Substitutions in a nanobody against the repressor BepR

The target was BepR, an HTH-type transcriptional repressor from Mycobacteriaceae: MPRALTREELQAQTREIVLVAAEKVFLQKGFHATTVAQIAAEAGRTQGSIYSNFESKDALCQQLLQIHYEGWLTQVALAVMAKESAADKLAIVETKWRVLSGETDWIGLTAEYLLAVRHDPEQAQLIRENVTGLQAGVKAVFAGQLEADGIAALEHPILDDAVAAIVATGMGLVVNHMLGLVEPDQSTSVFMQTLETWRDRLSSSP

The starting design was a 114-residue nanobody: QVQLVETGGGLVQPGGSLRLSCTASGFTIKDYFMTWYRQAPGKQRELVAVIGPFEGPANYTDSVRGRFTISRDNTKNMVYLQMNSLKPEDTAVYYCNVLGSSSWGQGTQVTVSS

The predicted pose of the binder on its target:
């Protein structure tokens, strides 16, 4: 028999079980239609045990989205940085984009959550931190195109323009894909052209 | 001056543990992905672990997953790598960096030998 779990290990186990259950219920029903009672039932836990780990349904959903998207960003960072050439790095980005942009249930949940909490200053701050992480990831991919070193490259103003354009294009394309307004291959082609255009512009900057 | 200084390396037996520290100065790490890389003799430097900005999640290469833990303390401007169940193949110079930066510090030597 494995050793008995400590109190901290049991709470961590419960937290993980609740997150797995929350993922199922939120992706199936959406943010508004999901209740903590439904998540508790799916997890085989009480509502009280959920609230001992998460302050609210909003906080639970925020954590779920943060884990999912920052997990994607760190996975992409590992895969991209294993490659040496820019062409190979962009090939990884294209592959990851196809998967991420096709996660229409996650995109729908994200959109619903953002609208629901748009006036909550605590949640708004957490959203800004998540977007900063996305921006930092894009900066990391493109900073090597500049002749500046280290932190100076990552904070270069032309890189800020590239990041703003790439992030805005990506967000627009995933929404249009979810709504059936662009086909997956077209979405990928436009996204990759945007990245290549900015790579070229950054390479010609002083 | 922007600087990242790695400490905590040493000689350890297989199965042992070490905790590496990275102290950043000249900038704040809060908004950046922070990384640990390693370079074994005769090999290219490879990414080992990455942690997202703020209190973001971590990720690892398969060779260290479950044994290494990257963490950050944004108030102290520090990054850590807890290395458990060390193996001889973990022997390398370990470097801390900001993801996307081509500027490297001196690193810290980790040697795992019987």
């Amino acid at each position: 028999m494995p050793r008995a779990l400590t109190r901290e290990e049991l709470q961590a186990q419960t937290r993980e079980i609740v997150l797995v259950a929350a993922e199922k219920v939120f992706l199936q029903k959406g943010f508004h239609a999901t209740t903590v009672a439904q998540i508790a039932a799916e997890a085989g836990r009480t509502q009280g045990s959920i609230y001992s780990n998460f302050e609210s349904k909003d906080a639970l959903c925020q954590q779920l989205l943060q884990i999912h998207y920052e997990g994607w960003l760190t996975q992409v960072a590992l895969a991209v940085m294993a490659k040496e050439s820019a062409a190979d790095k962009l090939a990884i980005v294209e592959t990851k984009w196809r998967v991420l942009s096709g996660e229409t249930d996650w995109i729908g949940l994200t959109a619903e959550y953002l609208l629901a909490v748009r006036h909550d200053p605590e949640q708004a701050q957490l959203i800004r931190e998540n977007v900063t992480g996305l921006q930092a990831g894009v900066k990391a991919v493109f900073a090597g195109q500049l002749e500046a070193d280290g932190i100076a490259a990552l904070e270069h103003p032309i890189l800020d323009d590239a990041v703003a354009a790439i992030v805005a294009t990506g967000m627009g394309l995933v929404v249009n894909h979810m709504l059936g307004l662009v086909e997956p291959d077209q979405s990928t082609s436009v996204f990759m052209q945007t990245l290549e255009t900015w790579r070229d512009r950054l390479s010609s900057s002083p | 001056q922007v600087q990242l200084v790695e400490t905590g390396g040493g000689l350890v037996q297989p199965g042992g543990s070490l905790r590496l520290s990275c102290t950043a100065s000249g900038f704040t790490i809060k908004d950046y992905f922070m990384t640990w890389y390693r370079q074994a003799p005769g090999k290219q430097r490879e990414l080992v672990a990455v942690i997202g900005p703020f209190e973001g999640p971590a990720n690892y290469t398969d060779s260290v997953r479950g044994r290494f833990t990257i963490s950050r303390d944004n108030t102290k401007n520090m990054v850590y790598l807890q290395m458990n169940s060390l193996k001889p193949e973990d022997t390398a110079v370990y470097y801390c960096n900001v993801l996307g930066s081509s500027s490297w510090g001196q690193g810290t030597q980790v040697t795992v030998s019987s």

Residues are numbered sequentially along each chain, without an antibody numbering scheme. Every structure and binding effect described here was computed, and none was measured.

The binder sat on a mostly helical surface. Its CDR1 residue Phe33 rested against target Leu73, Thr74, Ala136 and Gly137, while its CDR2 ran across target Glu70, Thr74 and Leu78 and reached Glu129 and Thr132. Binder Val2, Phe27, Tyr32 and Val98 gathered around target Ile151. Each new design was built from, and compared with, the best so far, called the incumbent.

1. The predicted effect of p.Tyr32His (CDR1) with p.Asn59Tyr (CDR2) was greatly reduced target engagement. Tyr32 had touched target Ile151 and Leu154 and hydrogen-bonded to Glu155; histidine held no lasting contact. Tyr59 still met target Thr74 but lost asparagine's hydrogen bond to it and the contact with Leu78. Either substitution could have been responsible.

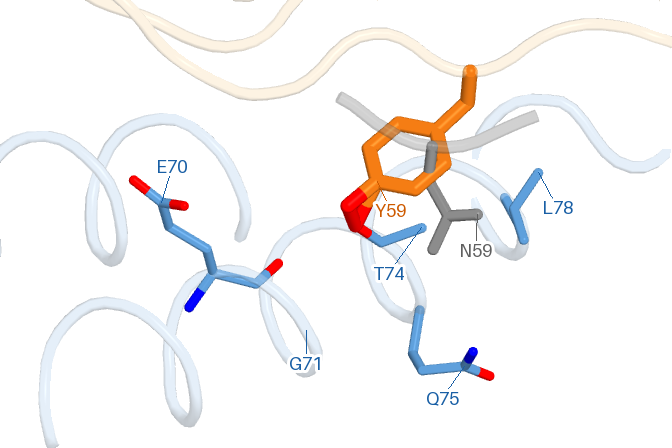
Binder p.Asn59Tyr near target Thr74 and Leu78, with the old side chain gray, the new one orange and target residues blue. Each close-up shows one of several predicted models, with close polar atoms joined by dashes; the discussion ignores those that don't recur across predictions.

2. For p.Leu99Val in CDR3, the computed verdict was much worse binding. Valine touched target Met81 and Ala140 as leucine had, although binder Gln44 lost its hydrogen bond to target Glu84. The shorter side chain may have filled this nonpolar patch less well, but the contacts left the size of the loss unexplained.

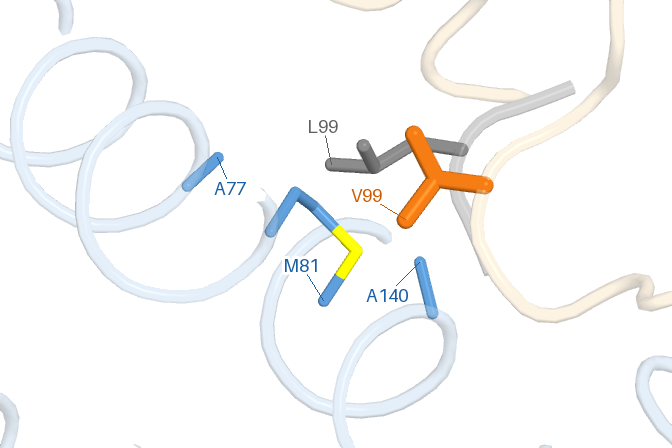
Binder p.Leu99Val beside target Ala77, Met81 and Ala140.

3. The CDR2 substitution p.Phe54Thr was expected to strengthen the complex. Phenylalanine had leaned on target Glu129 and Thr132, whereas threonine hydrogen-bonded to target Gln66 and Glu70, and binder Pro57 gained contact with target Ile67. A small hydroxyl-bearing residue apparently let the loop settle against this polar stretch of helix. This design became the incumbent.

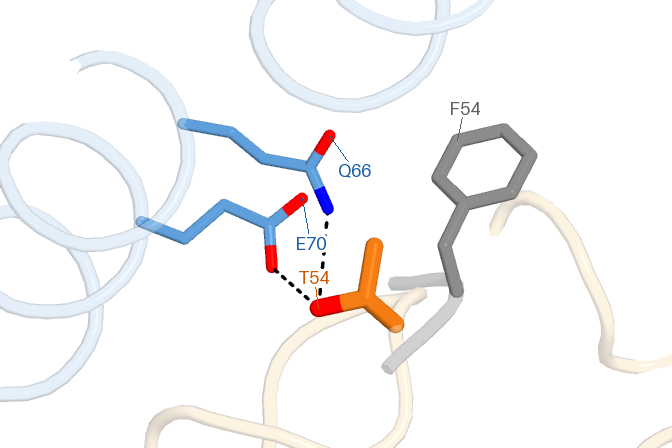
Binder p.Phe54Thr with target Gln66 and Glu70, the old binder overlaid on the new pose.

4. In the predictions, p.Asn59His seemed to hurt binding badly. Asparagine had touched target Thr74 and Leu78, but histidine kept only Leu78, and binder Leu47 lost target Met81. A ring probably fitted poorly against this helix, consistent with the earlier tyrosine.

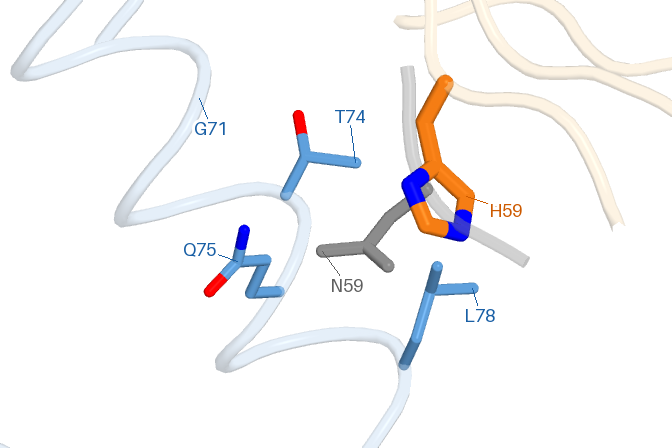
Binder p.Asn59His among target Gly71, Thr74, Gln75 and Leu78.

5. Introduced into CDR1, p.Ile29Leu was a roughly neutral change for predicted binding. Neither side chain maintained contact with the target, so exchanging these similar hydrophobic residues presumably mattered little. The incumbent stayed.

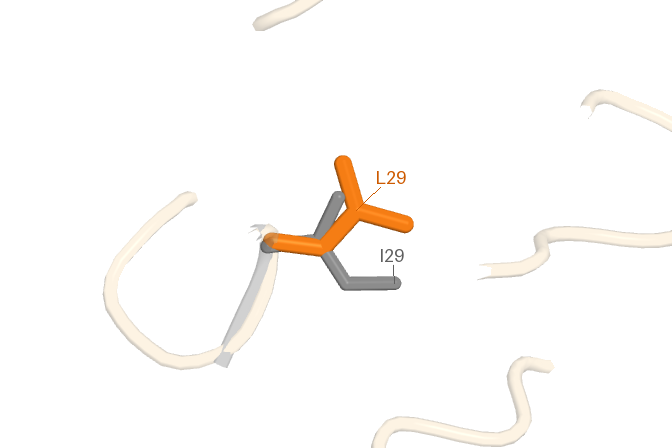
Binder p.Ile29Leu, with no target residue near enough to draw.

6. Together, p.Pro57Val (CDR2) and p.Ser102Lys (CDR3) were expected to raise affinity. Valine kept proline's contacts with target Ile67 and Glu70, though not Gly71. Serine had only grazed target Asp149 and Gly150, while the longer, positive lysine formed a salt bridge with Glu147 and lay against Leu154. Their separate contributions were unknown, and both entered the incumbent.

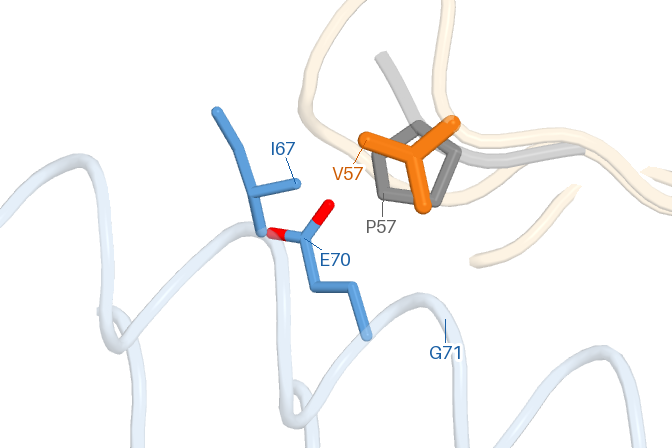
Binder p.Pro57Val beside target Ile67, Glu70 and Gly71.

7. With p.Leu99Pro, modelled target engagement fell sharply. Leucine had reached target Ala77 and Ala140; proline reached only Ala140, and the salt bridge from binder Lys102 disappeared. Like valine, proline probably lacked the reach this patch required, and it may also have distorted CDR3.

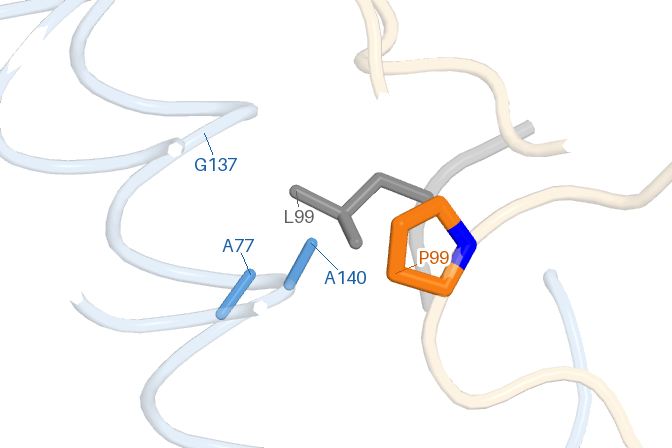
Binder p.Leu99Pro near target Ala77, Gly137 and Ala140.

8. The computed verdict on p.Ala58Pro in CDR2 was improved binding. Both residues merely brushed target Thr74. Elsewhere, binder Val2, Phe27 and Tyr32 regained target Ile151, while the Lys102 salt bridge and a hydrogen bond from binder Thr54 to target Glu70 were lost. Proline may have stiffened the loop in a useful shape, though the contacts offered no clear explanation. This design became the incumbent.

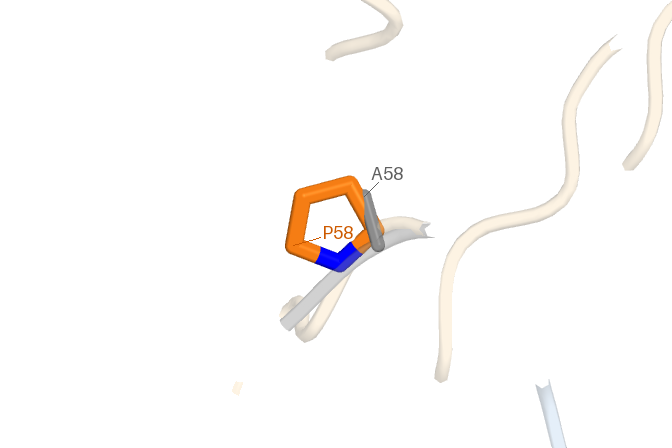
Binder p.Ala58Pro, with no target residue close enough to show.

9. The CDR2 substitution p.Pro53Val was expected to leave the complex about as stable. Proline had touched target Glu70 and Gly133. Valine kept Gly133 and made a backbone hydrogen bond to Glu70, but binder Val98 and Ser101 lost target Ile151 and Gly150, perhaps offsetting any gain. The incumbent was retained.

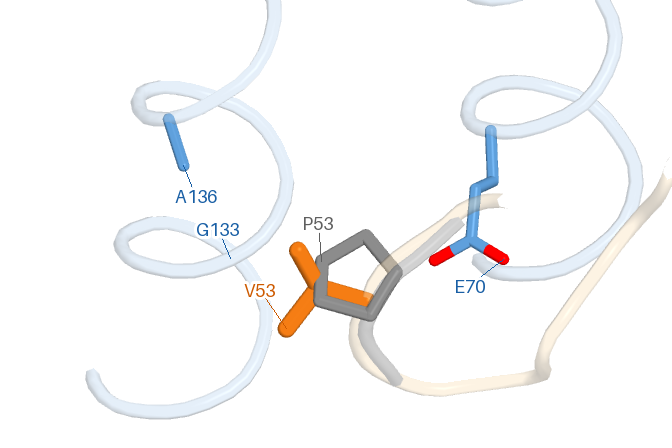
Binder p.Pro53Val near target Glu70, Gly133 and Ala136.

10. Combining p.Gly52Ile and p.Thr54Ile in CDR2 seemed to hurt predicted binding severely. Ile52 pressed against target Glu70 and Thr74, which glycine had scarcely reached, and binder Phe33 lost both. Ile54 gave up threonine's hydrogen bonds to target Gln66 and Glu70 and lay against Glu129 and Thr132, as phenylalanine once had. Crowding, the missing hydroxyl or both could have been the cause.

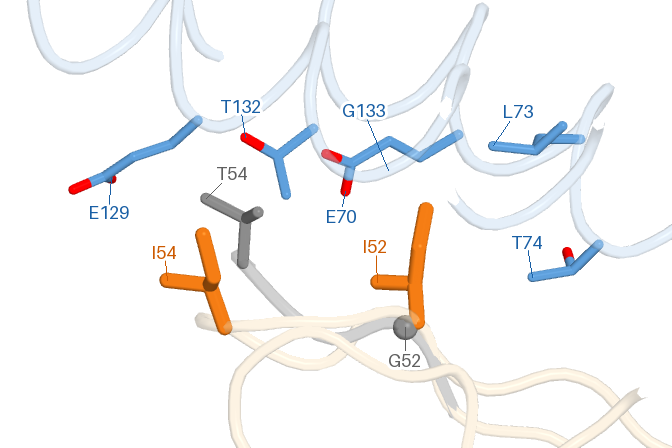
Binder p.Gly52Ile and p.Thr54Ile with target Glu70, Thr74, Glu129 and Thr132, the old binder overlaid on the new pose.

11. In CDR1, p.Phe33Trp was an essentially neutral change for modelled binding. Tryptophan preserved the contacts with target Glu70, Leu73, Thr74, Ala136 and Gly137 and added a hydrogen bond to the backbone of Gly133. The site apparently accepted a larger aromatic without rewarding it, so phenylalanine stayed.

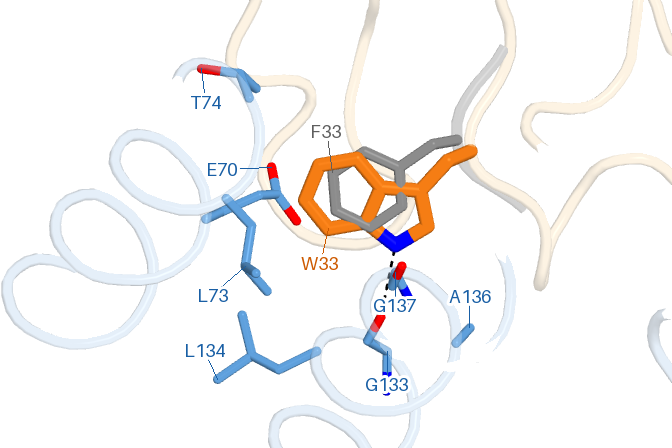
Binder p.Phe33Trp amid target Leu73, Thr74, Gly133, Ala136 and Gly137.

12. The CDR3 pair p.Gly100Asn and p.Ser103Tyr was expected to lower affinity. Asparagine lay against target Met81, Ala140 and Gly144 and hydrogen-bonded to the Ala140 backbone, where glycine had made little contact. However, tyrosine lost serine's hydrogen bond to target Asp149, and binder Val2, Phe27 and Tyr32 left target Ile151. Those losses may have outweighed the gains, though neither substitution was tested alone.

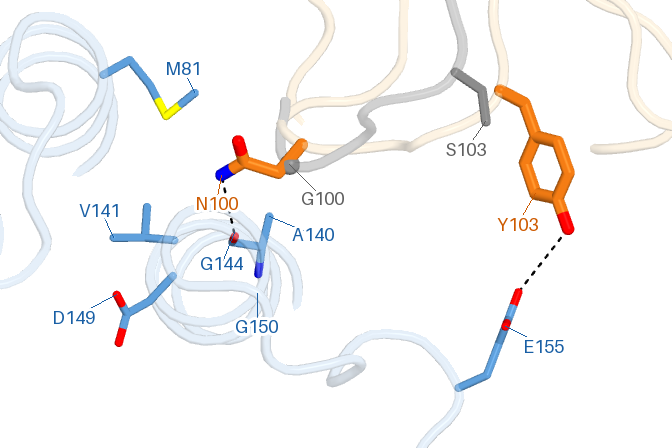
Binder p.Gly100Asn and p.Ser103Tyr near target Met81, Ala140, Gly144 and Asp149.

13. The predicted effect of p.Pro53Thr with p.Ser103Lys was reduced engagement. Threonine kept target Gly133 and hydrogen-bonded to Glu70, but binder Glu55 lost its backbone bond to that glutamate. Lysine, despite its complementary charge, abandoned serine's partner, target Asp149, and only skimmed Gly150. Losing that hydrogen bond again was suggestive, but the pairing left the cause open.

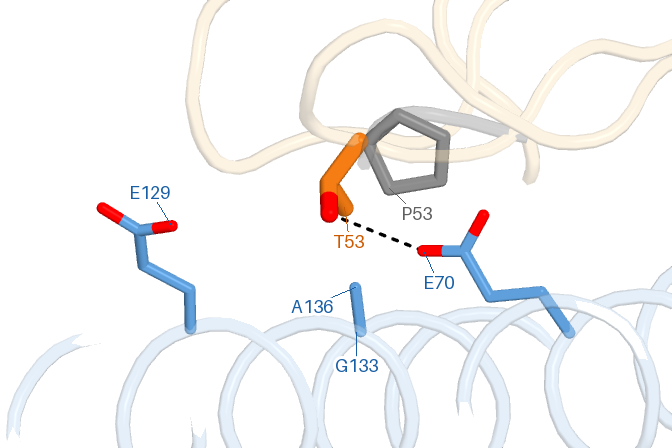
Binder p.Pro53Thr near target Glu70, Glu129, Gly133 and Ala136.

14. For p.Thr54Gln, the computed verdict was far worse binding. Threonine's bonds to target Gln66 and Glu70 vanished, glutamine found no stable partner, and neighboring binder Glu55 lost contact with target Gln66 and Ile67. Polarity alone seemed insufficient: the position probably needed threonine's compact shape as well.

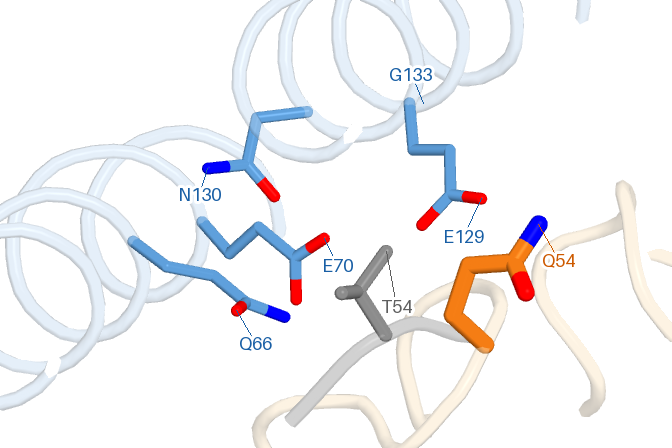
Binder p.Thr54Gln near target Gln66, Glu70, Glu129 and Asn130.

15. The CDR2 substitution p.Glu55Met was expected to leave the complex largely unchanged in strength. Methionine lost glutamate's hydrogen bond to target Gln63 but still lay along Gln63, Gln66 and Ile67 and kept the backbone bond to Glu70. The charged tip therefore appeared dispensable. The incumbent stood.

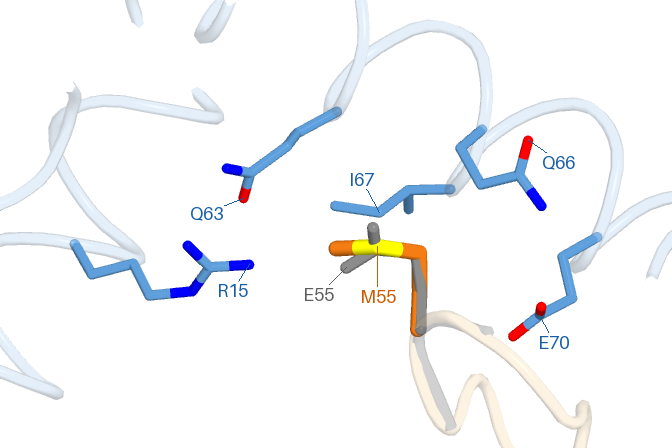
Binder p.Glu55Met beside target Gln63, Gln66, Ile67 and Glu70.

16. Together, p.Val57Lys and p.Asn59Tyr seemed to hurt predicted binding greatly. Valine had covered target Ile67, Glu70 and Gly71, and asparagine had hydrogen-bonded to target Thr74. The new design could not be placed reliably on the target, so its contacts were unknown. The result matched earlier losses with rings at binder position 59, although lysine may have contributed.

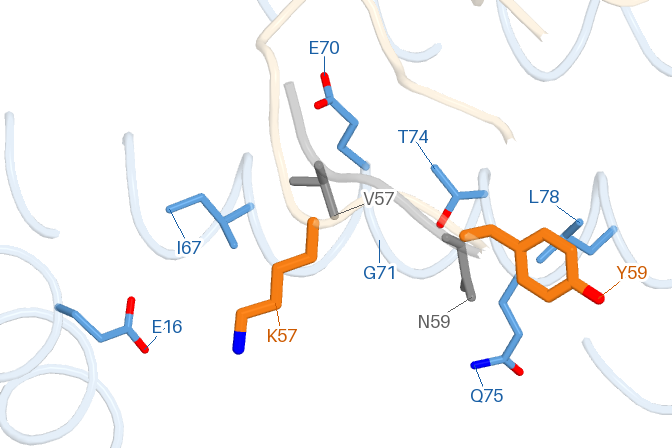
Binder p.Val57Lys and p.Asn59Tyr near target Ile67, Glu70, Thr74 and Leu78, the variant overlaid on the earlier design's pose.

17. Introduced into the incumbent, p.Glu55Gln was close to neutral for predicted binding. Glutamine reproduced glutamate's contacts, including the hydrogen bond to target Gln63 and the backbone bond to Glu70. As with methionine, shape and backbone placement seemed to matter more than charge. Glutamate was kept.

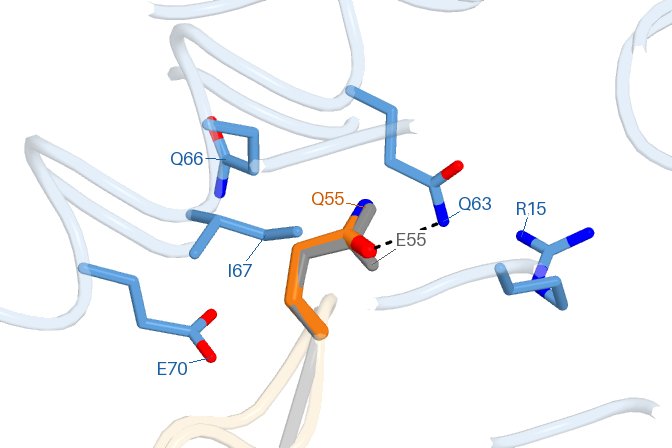
Binder p.Glu55Gln beside target Gln63, Gln66, Ile67 and Glu70.

Design 8 was the best overall, carrying p.Phe54Thr, p.Pro57Val, p.Ala58Pro and p.Ser102Lys. It had a confidently modelled interface and was predicted to bind far better than the start.

Its sequence was: QVQLVETGGGLVQPGGSLRLSCTASGFTIKDYFMTWYRQAPGKQRELVAVIGPTEGVPNYTDSVRGRFTISRDNTKNMVYLQMNSLKPEDTAVYYCNVLGSKSWGQGTQVTVSS

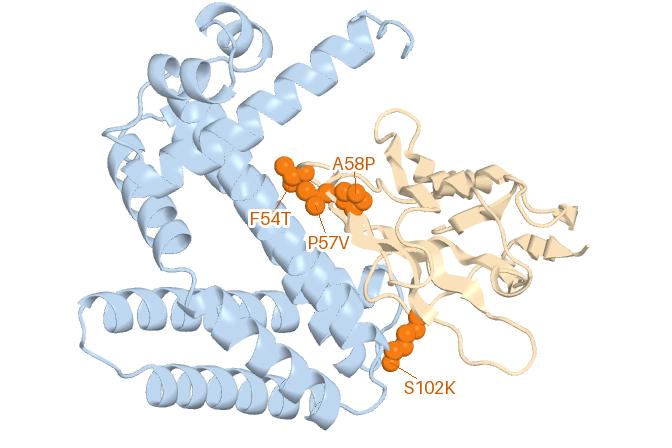
The final complex, with the target pale blue, the binder pale orange and side chains differing from the start as orange spheres.

Against this target, the predictions favored a CDR2 fitted closely to the helix bearing Gln63, Gln66, Ile67 and Glu70, with the backbone of binder residues 54 to 57 hydrogen-bonding to target Glu70. In the binder, that meant compact, polar threonine at 54, valine and proline at 57 and 58, and asparagine at 59 facing target Thr74. Position 55 tolerated long side chains with or without charge.

They also favored nonpolar coverage: an aromatic at binder position 33 against target Leu73 and Ala136, leucine at 99 against target Ala77, Met81 and Ala140, and binder Val2, Phe27, Tyr32 and Val98 around target Ile151. Binder Lys102 and Ser103 met target Asp149, though neither was assessed alone. The predictions argued against rings at binder position 59, shorter side chains at 99, larger ones at 54, and added contacts that came at the expense of established ones.